Side chains at the interface of a minibinder and a Commensalibacter protein

A phenylalanine sits in a target loop at the middle of this binding site, with strands and other loops supplying polar and charged residues around it. The target is a zinc finger CHC2-type domain-containing protein from Commensalibacter, and its partner is a 71-residue minibinder. Every structure and outcome here is a computed prediction, untested by experiment.

Target sequence: MMSVYVKTNSFRATPYKSLINYKEIKEKALAHSHLLLKTWLPNGVIKAHEYIALNPTRHDQHLGSFRINMRSGQWADFATSDRGGDLIALLAYLDHSTQSQATHKISSLLGLEAHHVR

Starting binder: DDDDDILPGGWSARSLERGFVATFDELRRNGNPRQRRRASRFLAGQMSPKLRRRLRRRHPEHFRLFERYLQ

Here is the predicted structure of the unmutated complex.
Amino acid sequence: MMSVYVKTNSFRATPYKSLINYKEIKEKALAHSHLLLKTWLPNGVIKAHEYIALNPTRHDQHLGSFRINMRSGQWADFATSDRGGDLIALLAYLDHSTQSQATHKISSLLGLEAHHVR
Amino acid sequence: DDDDDILPGGWSARSLERGFVATFDELRRNGNPRQRRRASRFLAGQMSPKLRRRLRRRHPEHFRLFERYLQ
Repeated sequence: MMSVYVKTNSFRATPYKSLINYKEIKEKALAHSHLLLKTWLPNGVIKAHEYIALNPTRHDQHLGSFRINMRSGQWADFATSDRGGDLIALLAYLDHSTQSQATHKISSLLGLEAHHVR
Repeated sequence: DDDDDILPGGWSARSLERGFVATFDELRRNGNPRQRRRASRFLAGQMSPKLRRRLRRRHPEHFRLFERYLQ
């Protein structure tokens, strides 16, 4: 009955189903990138498929260096070389938080349940 | 048309050109040498030779700063 103490962990949504949920949240975040980016970076503008914003993690007063590709979720601040590959990483960067914390926040913003595995 | 080309780092030439200009406008005003070197090295890694030549031609003052700190 080894699965019994494994089962005390879960409804057998195992930790790696949680990791699958991170991938799902990443994809859903991208599908709602317009909403999320306007929420996180309200002073940004959209040019073509890019969101261009002031970077609130620094004293950024001039648009242009901080860019988010809304098709891929890739982002960079060309003035600092900070970068990431998805909107979960972006929120973690903006909030100075973990990937897990950012995933939960996105899930809440999109009306998705916080996942039962933490 | 060339402006829409996606370069190996995943950014279009248009995006990189605009980001380059904005970055060196900012770092000219508020950057220290370490920040300028970091930005120069990062942006150099994103450029094709074609884009680098275009930036030199179109934005000579920004390009001079970029090169100064590219070491």

At the start, binder residues Trp11, Leu16, Thr23, Phe42 and Leu43 gather around that phenylalanine, target Phe78, from a loop and two helices. Each trial modifies the best design so far, and its replacements are kept only if it ranks better.

What happens with Ala22Ile, in the binder's first helix? The design ranks far worse. Alanine rests against target Gly64, whereas the isoleucine variant cannot be placed reliably on the target. Glycine lets a neighbor come right up to its backbone, so there is probably too little room for a branched side chain.

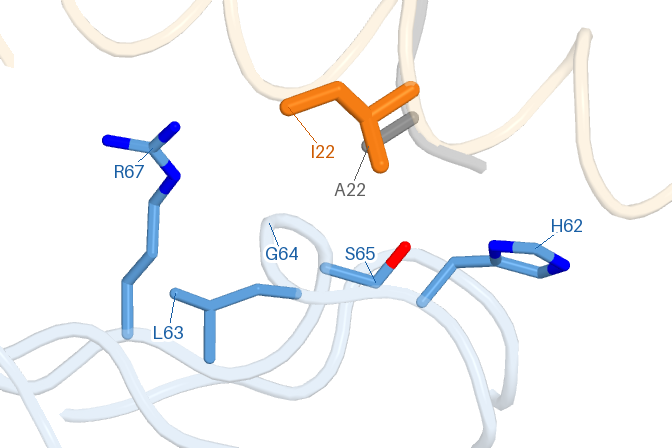
Ala22Ile near target Leu63, Gly64 and Ser65, with the old side chain in gray, the new one in orange and target residues in blue. Each close-up shows one of several predicted models, with close polar atoms joined by dashes; some don't hold up in repeat predictions, and the text doesn't count them.

How does Gly19Asn fare, one turn earlier in that helix? It ranks far worse. The binder's glycine only grazes target Gly64, Ser65, Arg67 and Phe78, and with asparagine the complex becomes uncertain. Light contact need not mean ample space, and an amide may be hard to fit here.

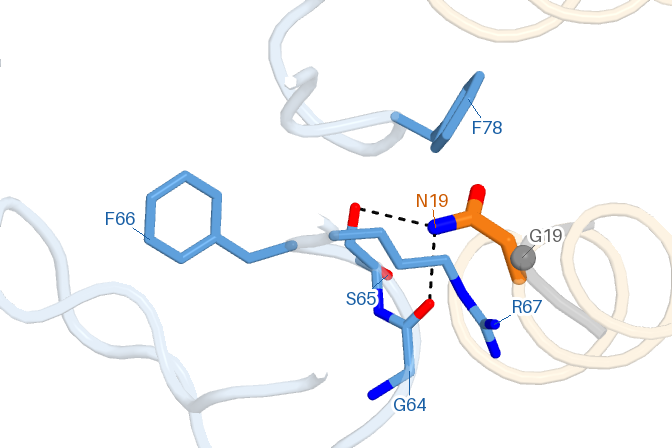
Gly19Asn beside target Gly64, Ser65, Arg67 and Phe78.

And Arg38Gly, in the second helix? The ranking is far worse. Arginine lies against target Thr80 and Ser81, and without it no dependable arrangement emerges. Glycine both removes the side chain and tends to loosen a helix, so either effect could be responsible.

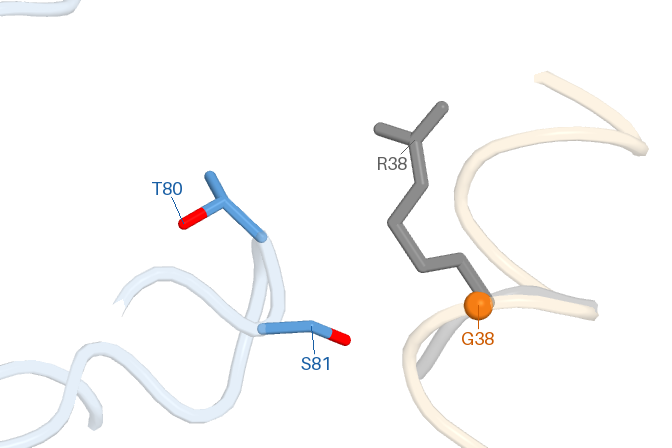
Arg38Gly with target Thr80 and Ser81.

What if Ala22Ser and Thr23Gln enter the first helix together? The pair ranks far worse. Originally Ala22 meets target Gly64, while Thr23 hydrogen-bonds to target Ser65 and leans on Phe78 and Ala79. The variant has no clear placement. A longer polar side chain might crowd this close approach, but neither replacement can be blamed separately.

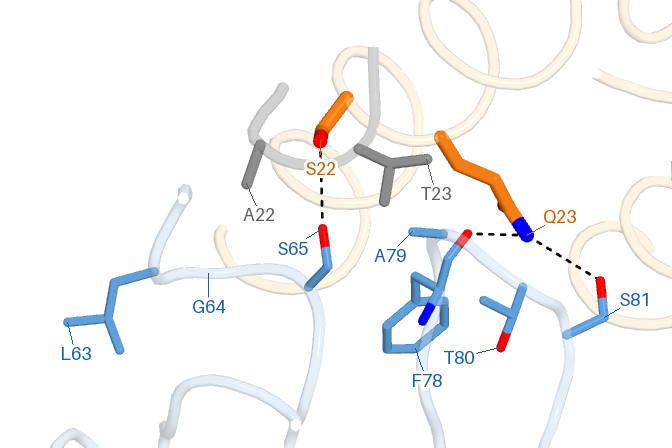
Ala22Ser and Thr23Gln facing target Gly64, Ser65, Phe78 and Ala79.

What does an aromatic ring do in Gly19Trp? This design ranks far worse. Glycine's faint contacts around target Ser65 and Phe78 give way to an unsettled complex. Aromatic rings often pack well together, but tryptophan's bulk probably holds the helix away from the target.

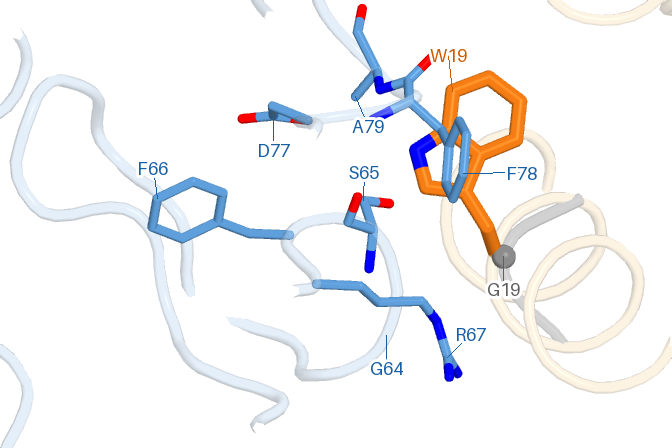
Gly19Trp, overlaid on the earlier design's pose, near target Ser65, Arg67 and Phe78.

How about Gly19Gln combined with Thr23Trp? Together they rank far worse. Both binder positions face target Ser65 and Phe78, and once both are enlarged the binder's position is in doubt. Crowding along this helix face is a reasonable inference, though its source is not isolated.

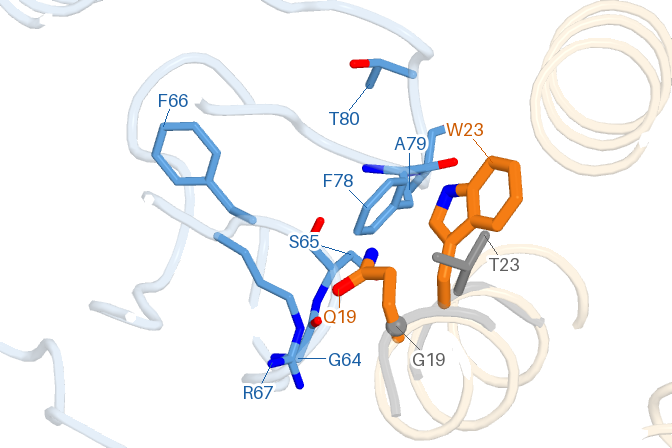
Gly19Gln and Thr23Trp, overlaid on the earlier pose, with target Ser65, Phe78 and Ala79.

Does Gln35Met, in the second helix, make a difference? It ranks about the same, so glutamine stays. Either side chain just brushes target Ala79, suggesting that this edge of the interface cares little whether it meets an amide or a greasier group.

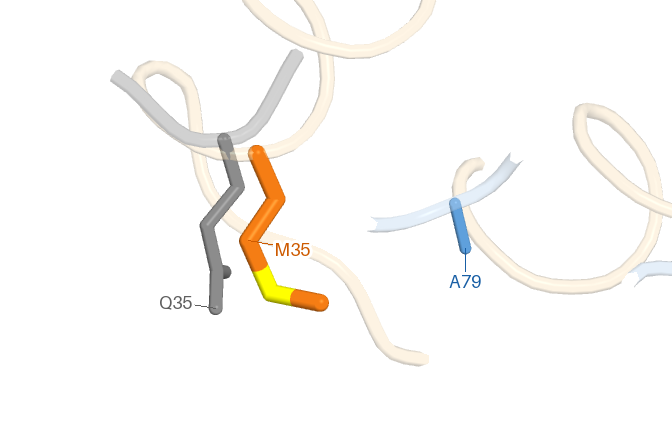
Gln35Met next to target Ala79.

What follows from Glu26Gln in the first helix and Ala39Gln in the second? The result ranks far worse. Binder Glu26 sits near the like charge of target Asp60, and Ala39 lightly meets target Phe78 and Ala79. The variant yields no trustworthy complex. Any relief of repulsion may be outweighed by bulk at position 39, but the glutamate could also be useful itself.

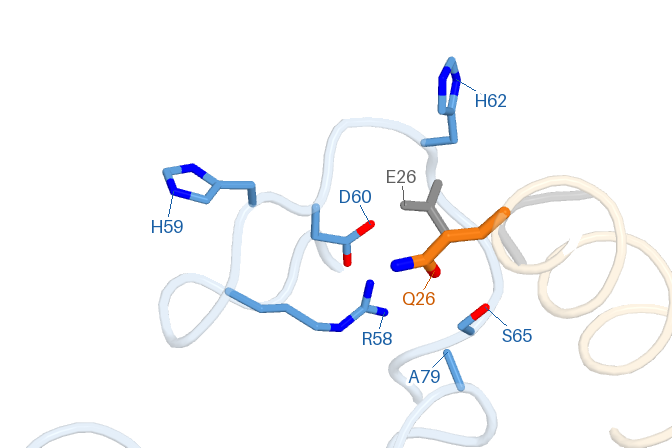
Glu26Gln, overlaid on the earlier pose, among target Arg58, Asp60, His62 and Ala79.

How do Phe42Tyr and Leu43Ser, neighbors in the second helix, affect the design? It ranks worse. Binder Phe42 covers target Ala76, Phe78, Ser81 and Arg83, and Leu43 also presses on target Phe78. After the replacements, the binder cannot be located with confidence. Adding hydroxyl groups and shortening the leucine may spoil the nonpolar cover over that ring, though the two effects cannot be separated.

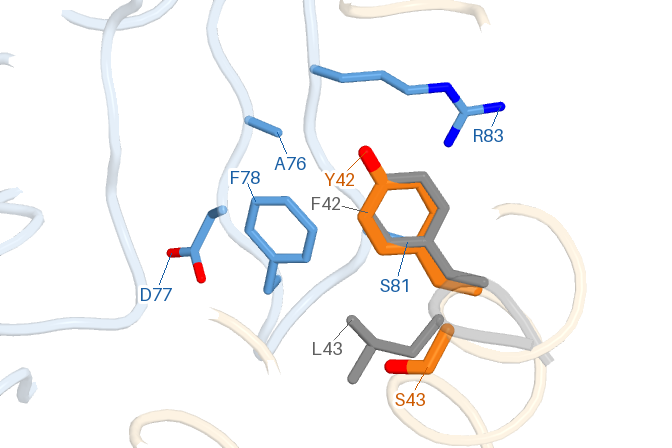
Phe42Tyr and Leu43Ser near target Ala76, Phe78, Ser81 and Arg83.

Where do Trp11Val, in the binder's loop, and Gln35Val leave the design? They leave it ranking far worse. Tryptophan spreads across target Arg67, Gln74, Trp75, Ala76 and Phe78, while Gln35 hardly reaches the target. With the valines, the docking is uncertain. Losing the broad ring is a plausible cause, although valine is also a poor helix former at position 35.

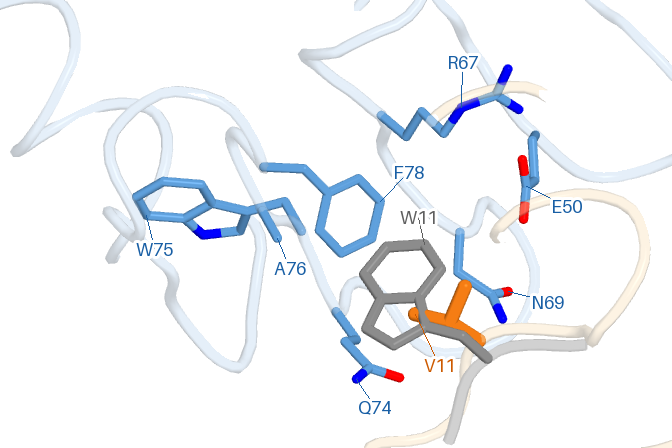
Trp11Val, overlaid on the earlier pose, with target Arg67, Gln74, Trp75 and Phe78.

What comes of Phe24Ile, in the first helix? It ranks far better and becomes the best design so far. Neither side chain keeps up a contact with the target, so direct contacts do not explain the result. Elsewhere, the backbone of binder Gly10 gains a hydrogen bond to target Asn69, binder Ser15 gains one to target Arg67, and binder Glu26 settles against target Ala79. The replacement may alter packing within the binder and so adjust how the helix sits.

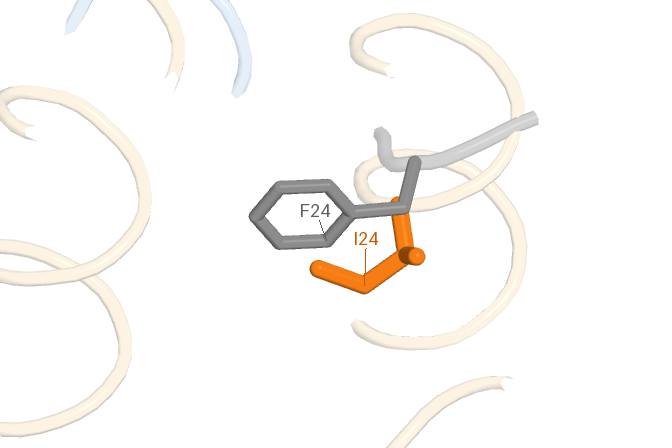
Phe24Ile, with no target residue near enough to be drawn.

With Ile24 in place, what is the effect of Thr23Ala? The design ranks far better, and alanine is carried forward. Threonine's hydrogen bond to target Ser65 disappears, while the contacts with target Phe78 and Ala79 remain. Binder Ala22 now reaches target Ser65, binder Glu26 meets target Arg58, and binder Ala39 meets target Thr80, although binder Arg38 loses a backbone hydrogen bond to target Ser81. A smaller residue that favors helices probably allows a closer fit, which can be worth more than a hydrogen bond.

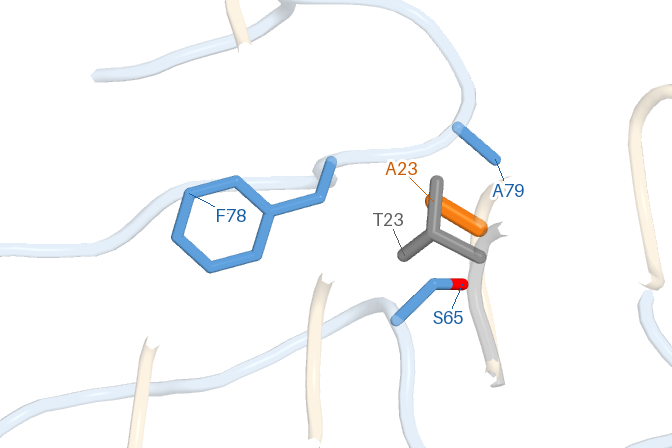
Thr23Ala beside target Ser65, Phe78 and Ala79.

How does the pairing of Ala23Trp and Phe42Gln turn out? Its ranking is far worse. Both original binder residues lie on target Phe78, with Phe42 extending to target Ala76, Ser81 and Arg83, and the variant finds no convincing seat. Too much bulk at one position, the loss of an aromatic surface at the other, or both could account for this.

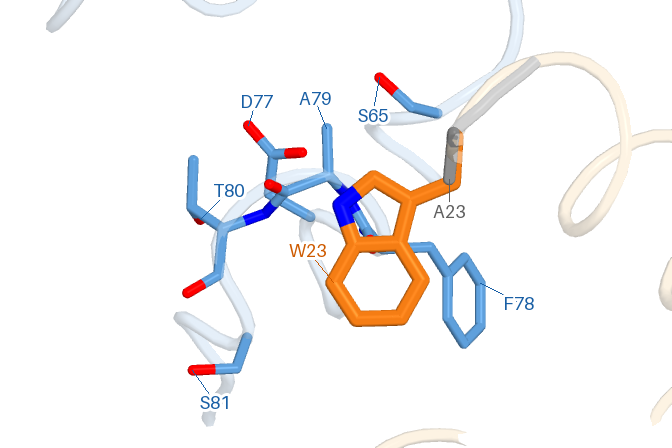
Ala23Trp, overlaid on the earlier pose, near target Ser65, Phe78 and Ala79.

What about Gln46Ser, farther along the second helix? It ranks worse. Glutamine skims target Phe78, whereas serine makes no lasting contact with the target. The shorter side chain may leave an edge of the ring uncovered.

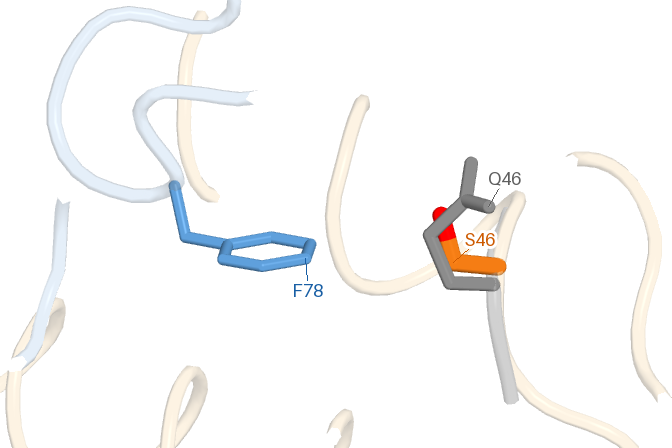
Gln46Ser with target Phe78.

And Gln46Leu at the same position? The ranking is essentially unchanged, and glutamine remains. Leucine sits more fully against target Phe78, but binder Ala39 loses its contact with target Thr80. Taken with the serine result, this suggests that reach matters more here than polarity.

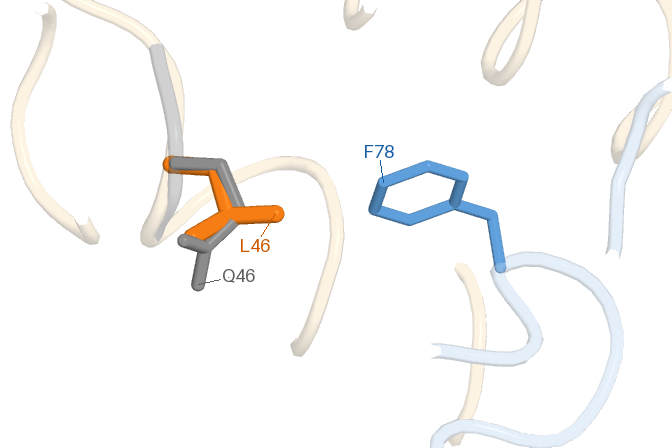
Gln46Leu with target Phe78.

What happens when Trp11Tyr accompanies Ala22Thr? The combination ranks far worse. Tyrosine keeps tryptophan's contacts with target Arg67 and Phe78, adds Glu50, and hydrogen-bonds to the target backbone at Arg67, Gln74 and Ala76, but it gives up packing against Gln74, Trp75 and Ala76. Threonine meets target Gly64 and Ser65 as alanine does. Meanwhile the backbone hydrogen bond from binder Gly9 to target Gln74 is lost, as are the contacts of binder Glu26 and Ala39 with target Arg58 and Thr80. Either the smaller ring or the branched threonine may shift the binder out of its close fit.

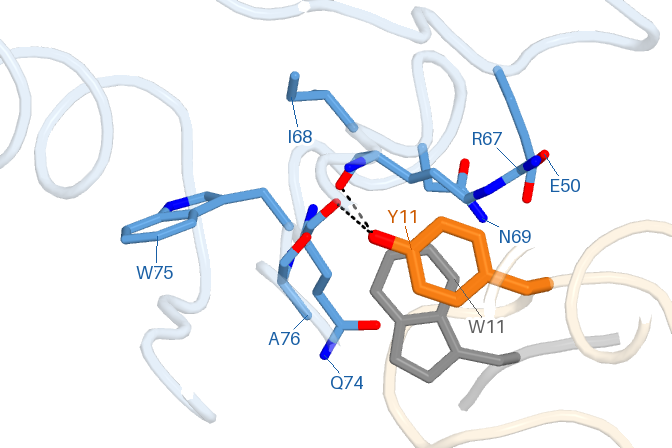
Trp11Tyr among target Glu50, Arg67, Gln74, Trp75 and Ala76.

How do Arg18Glu and Gly19Ala fare together in the first helix? They rank better, and both are kept. Arginine only grazes target Gly64 and the like-charged Arg67, whereas glutamate forms salt bridges with target Lys47 and Arg67. Alanine sets its methyl group against target Phe78, which glycine hardly reaches. Binder Gly10 also gains a backbone hydrogen bond to target Gln74, and binder Trp11 trades target Ala76 for Ile68. Matching charges and filling a small gap could each help, and this trial does not separate them.

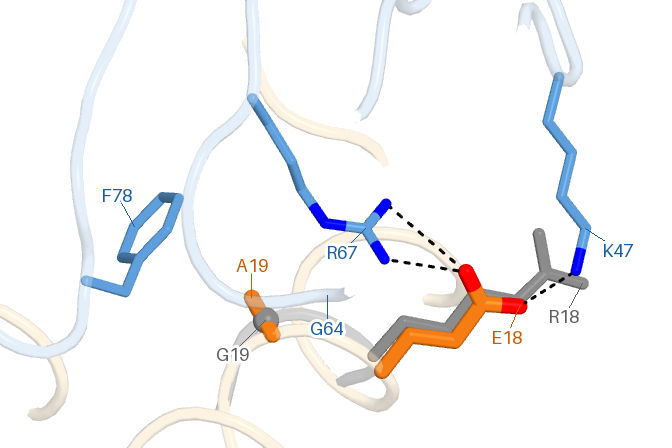
Arg18Glu and Gly19Ala facing target Lys47, Gly64, Arg67 and Phe78.

What do Leu16Phe and Ala23Ile do to this helix? With them the design ranks far worse. Leucine and alanine both rest on target Phe78, and their larger replacements leave the arrangement of the complex unclear. Both are still nonpolar, so size or shape is the likely trouble, at either position or both.

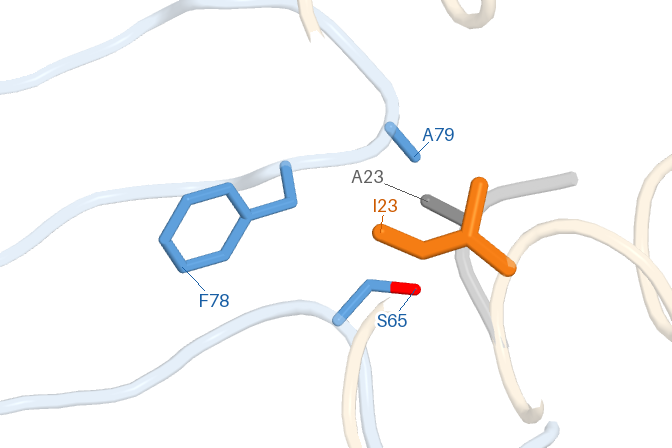
Ala23Ile beside target Ser65, Phe78 and Ala79.

Does Arg29Val, later in the first helix, change the ranking? It stays about level, so arginine is retained. Arginine lies against target His62 and hydrogen-bonds to it, while valine keeps only the packing. Binder Asp25 now touches target His62, and binder Glu26 hydrogen-bonds to that histidine and to the backbone of target Gln61. These neighbors may make up for the lost bond.

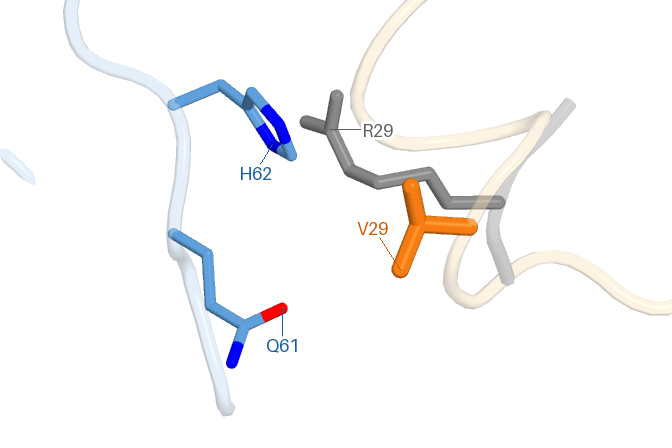
Arg29Val near target Gln61 and His62.

The best design overall carries Arg18Glu, Gly19Ala, Thr23Ala and Phe24Ile. It ranks far better than the starting binder, and its interface is predicted with confidence.

Final binder: DDDDDILPGGWSARSLEEAFVAAIDELRRNGNPRQRRRASRFLAGQMSPKLRRRLRRRHPEHFRLFERYLQ

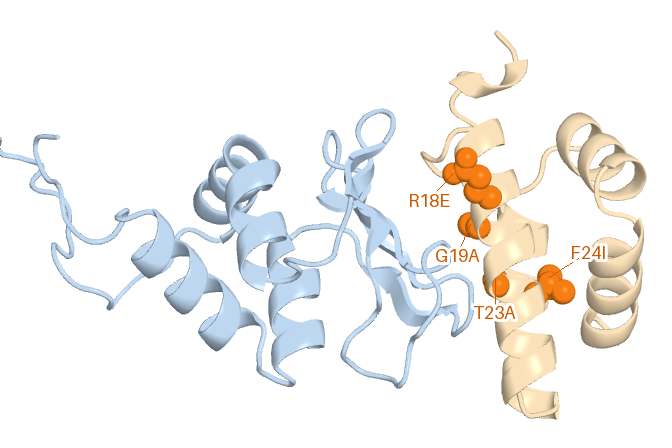
The whole final complex, with the target in pale blue, the binder in pale orange and the side chains that differ from the start as orange spheres.

What, then, does this target want from a binder? The predictions favor a close nonpolar enclosure of target Phe78, formed by binder Trp11, Leu16, Ala19, Ala23, Phe42 and Leu43. They favor broad rings at binder positions 11 and 42, and alanines at 19, 22, 23 and probably 39, where the helices approach the target's loops. Isoleucine is preferred to phenylalanine at 24, away from direct contact.

Around that center, the favored design pairs binder Glu18 with target Lys47 and Arg67, binder Ser15 with target Glu50 and Arg67, and binder Glu26 with target Arg58, despite the nearby Asp60. The backbones of binder Gly9 and Gly10 hydrogen-bond to target Gln74, and binder Arg38 lies on target Ser81. Valine at binder position 29, methionine at 35 and leucine at 46 are tolerated. The predictions argue against anything larger than alanine at 19, 22 or 23, against glycine at 38 or serine at 46, and, on the evidence of paired replacements only, against smaller or more polar side chains at 11, 42 and 43.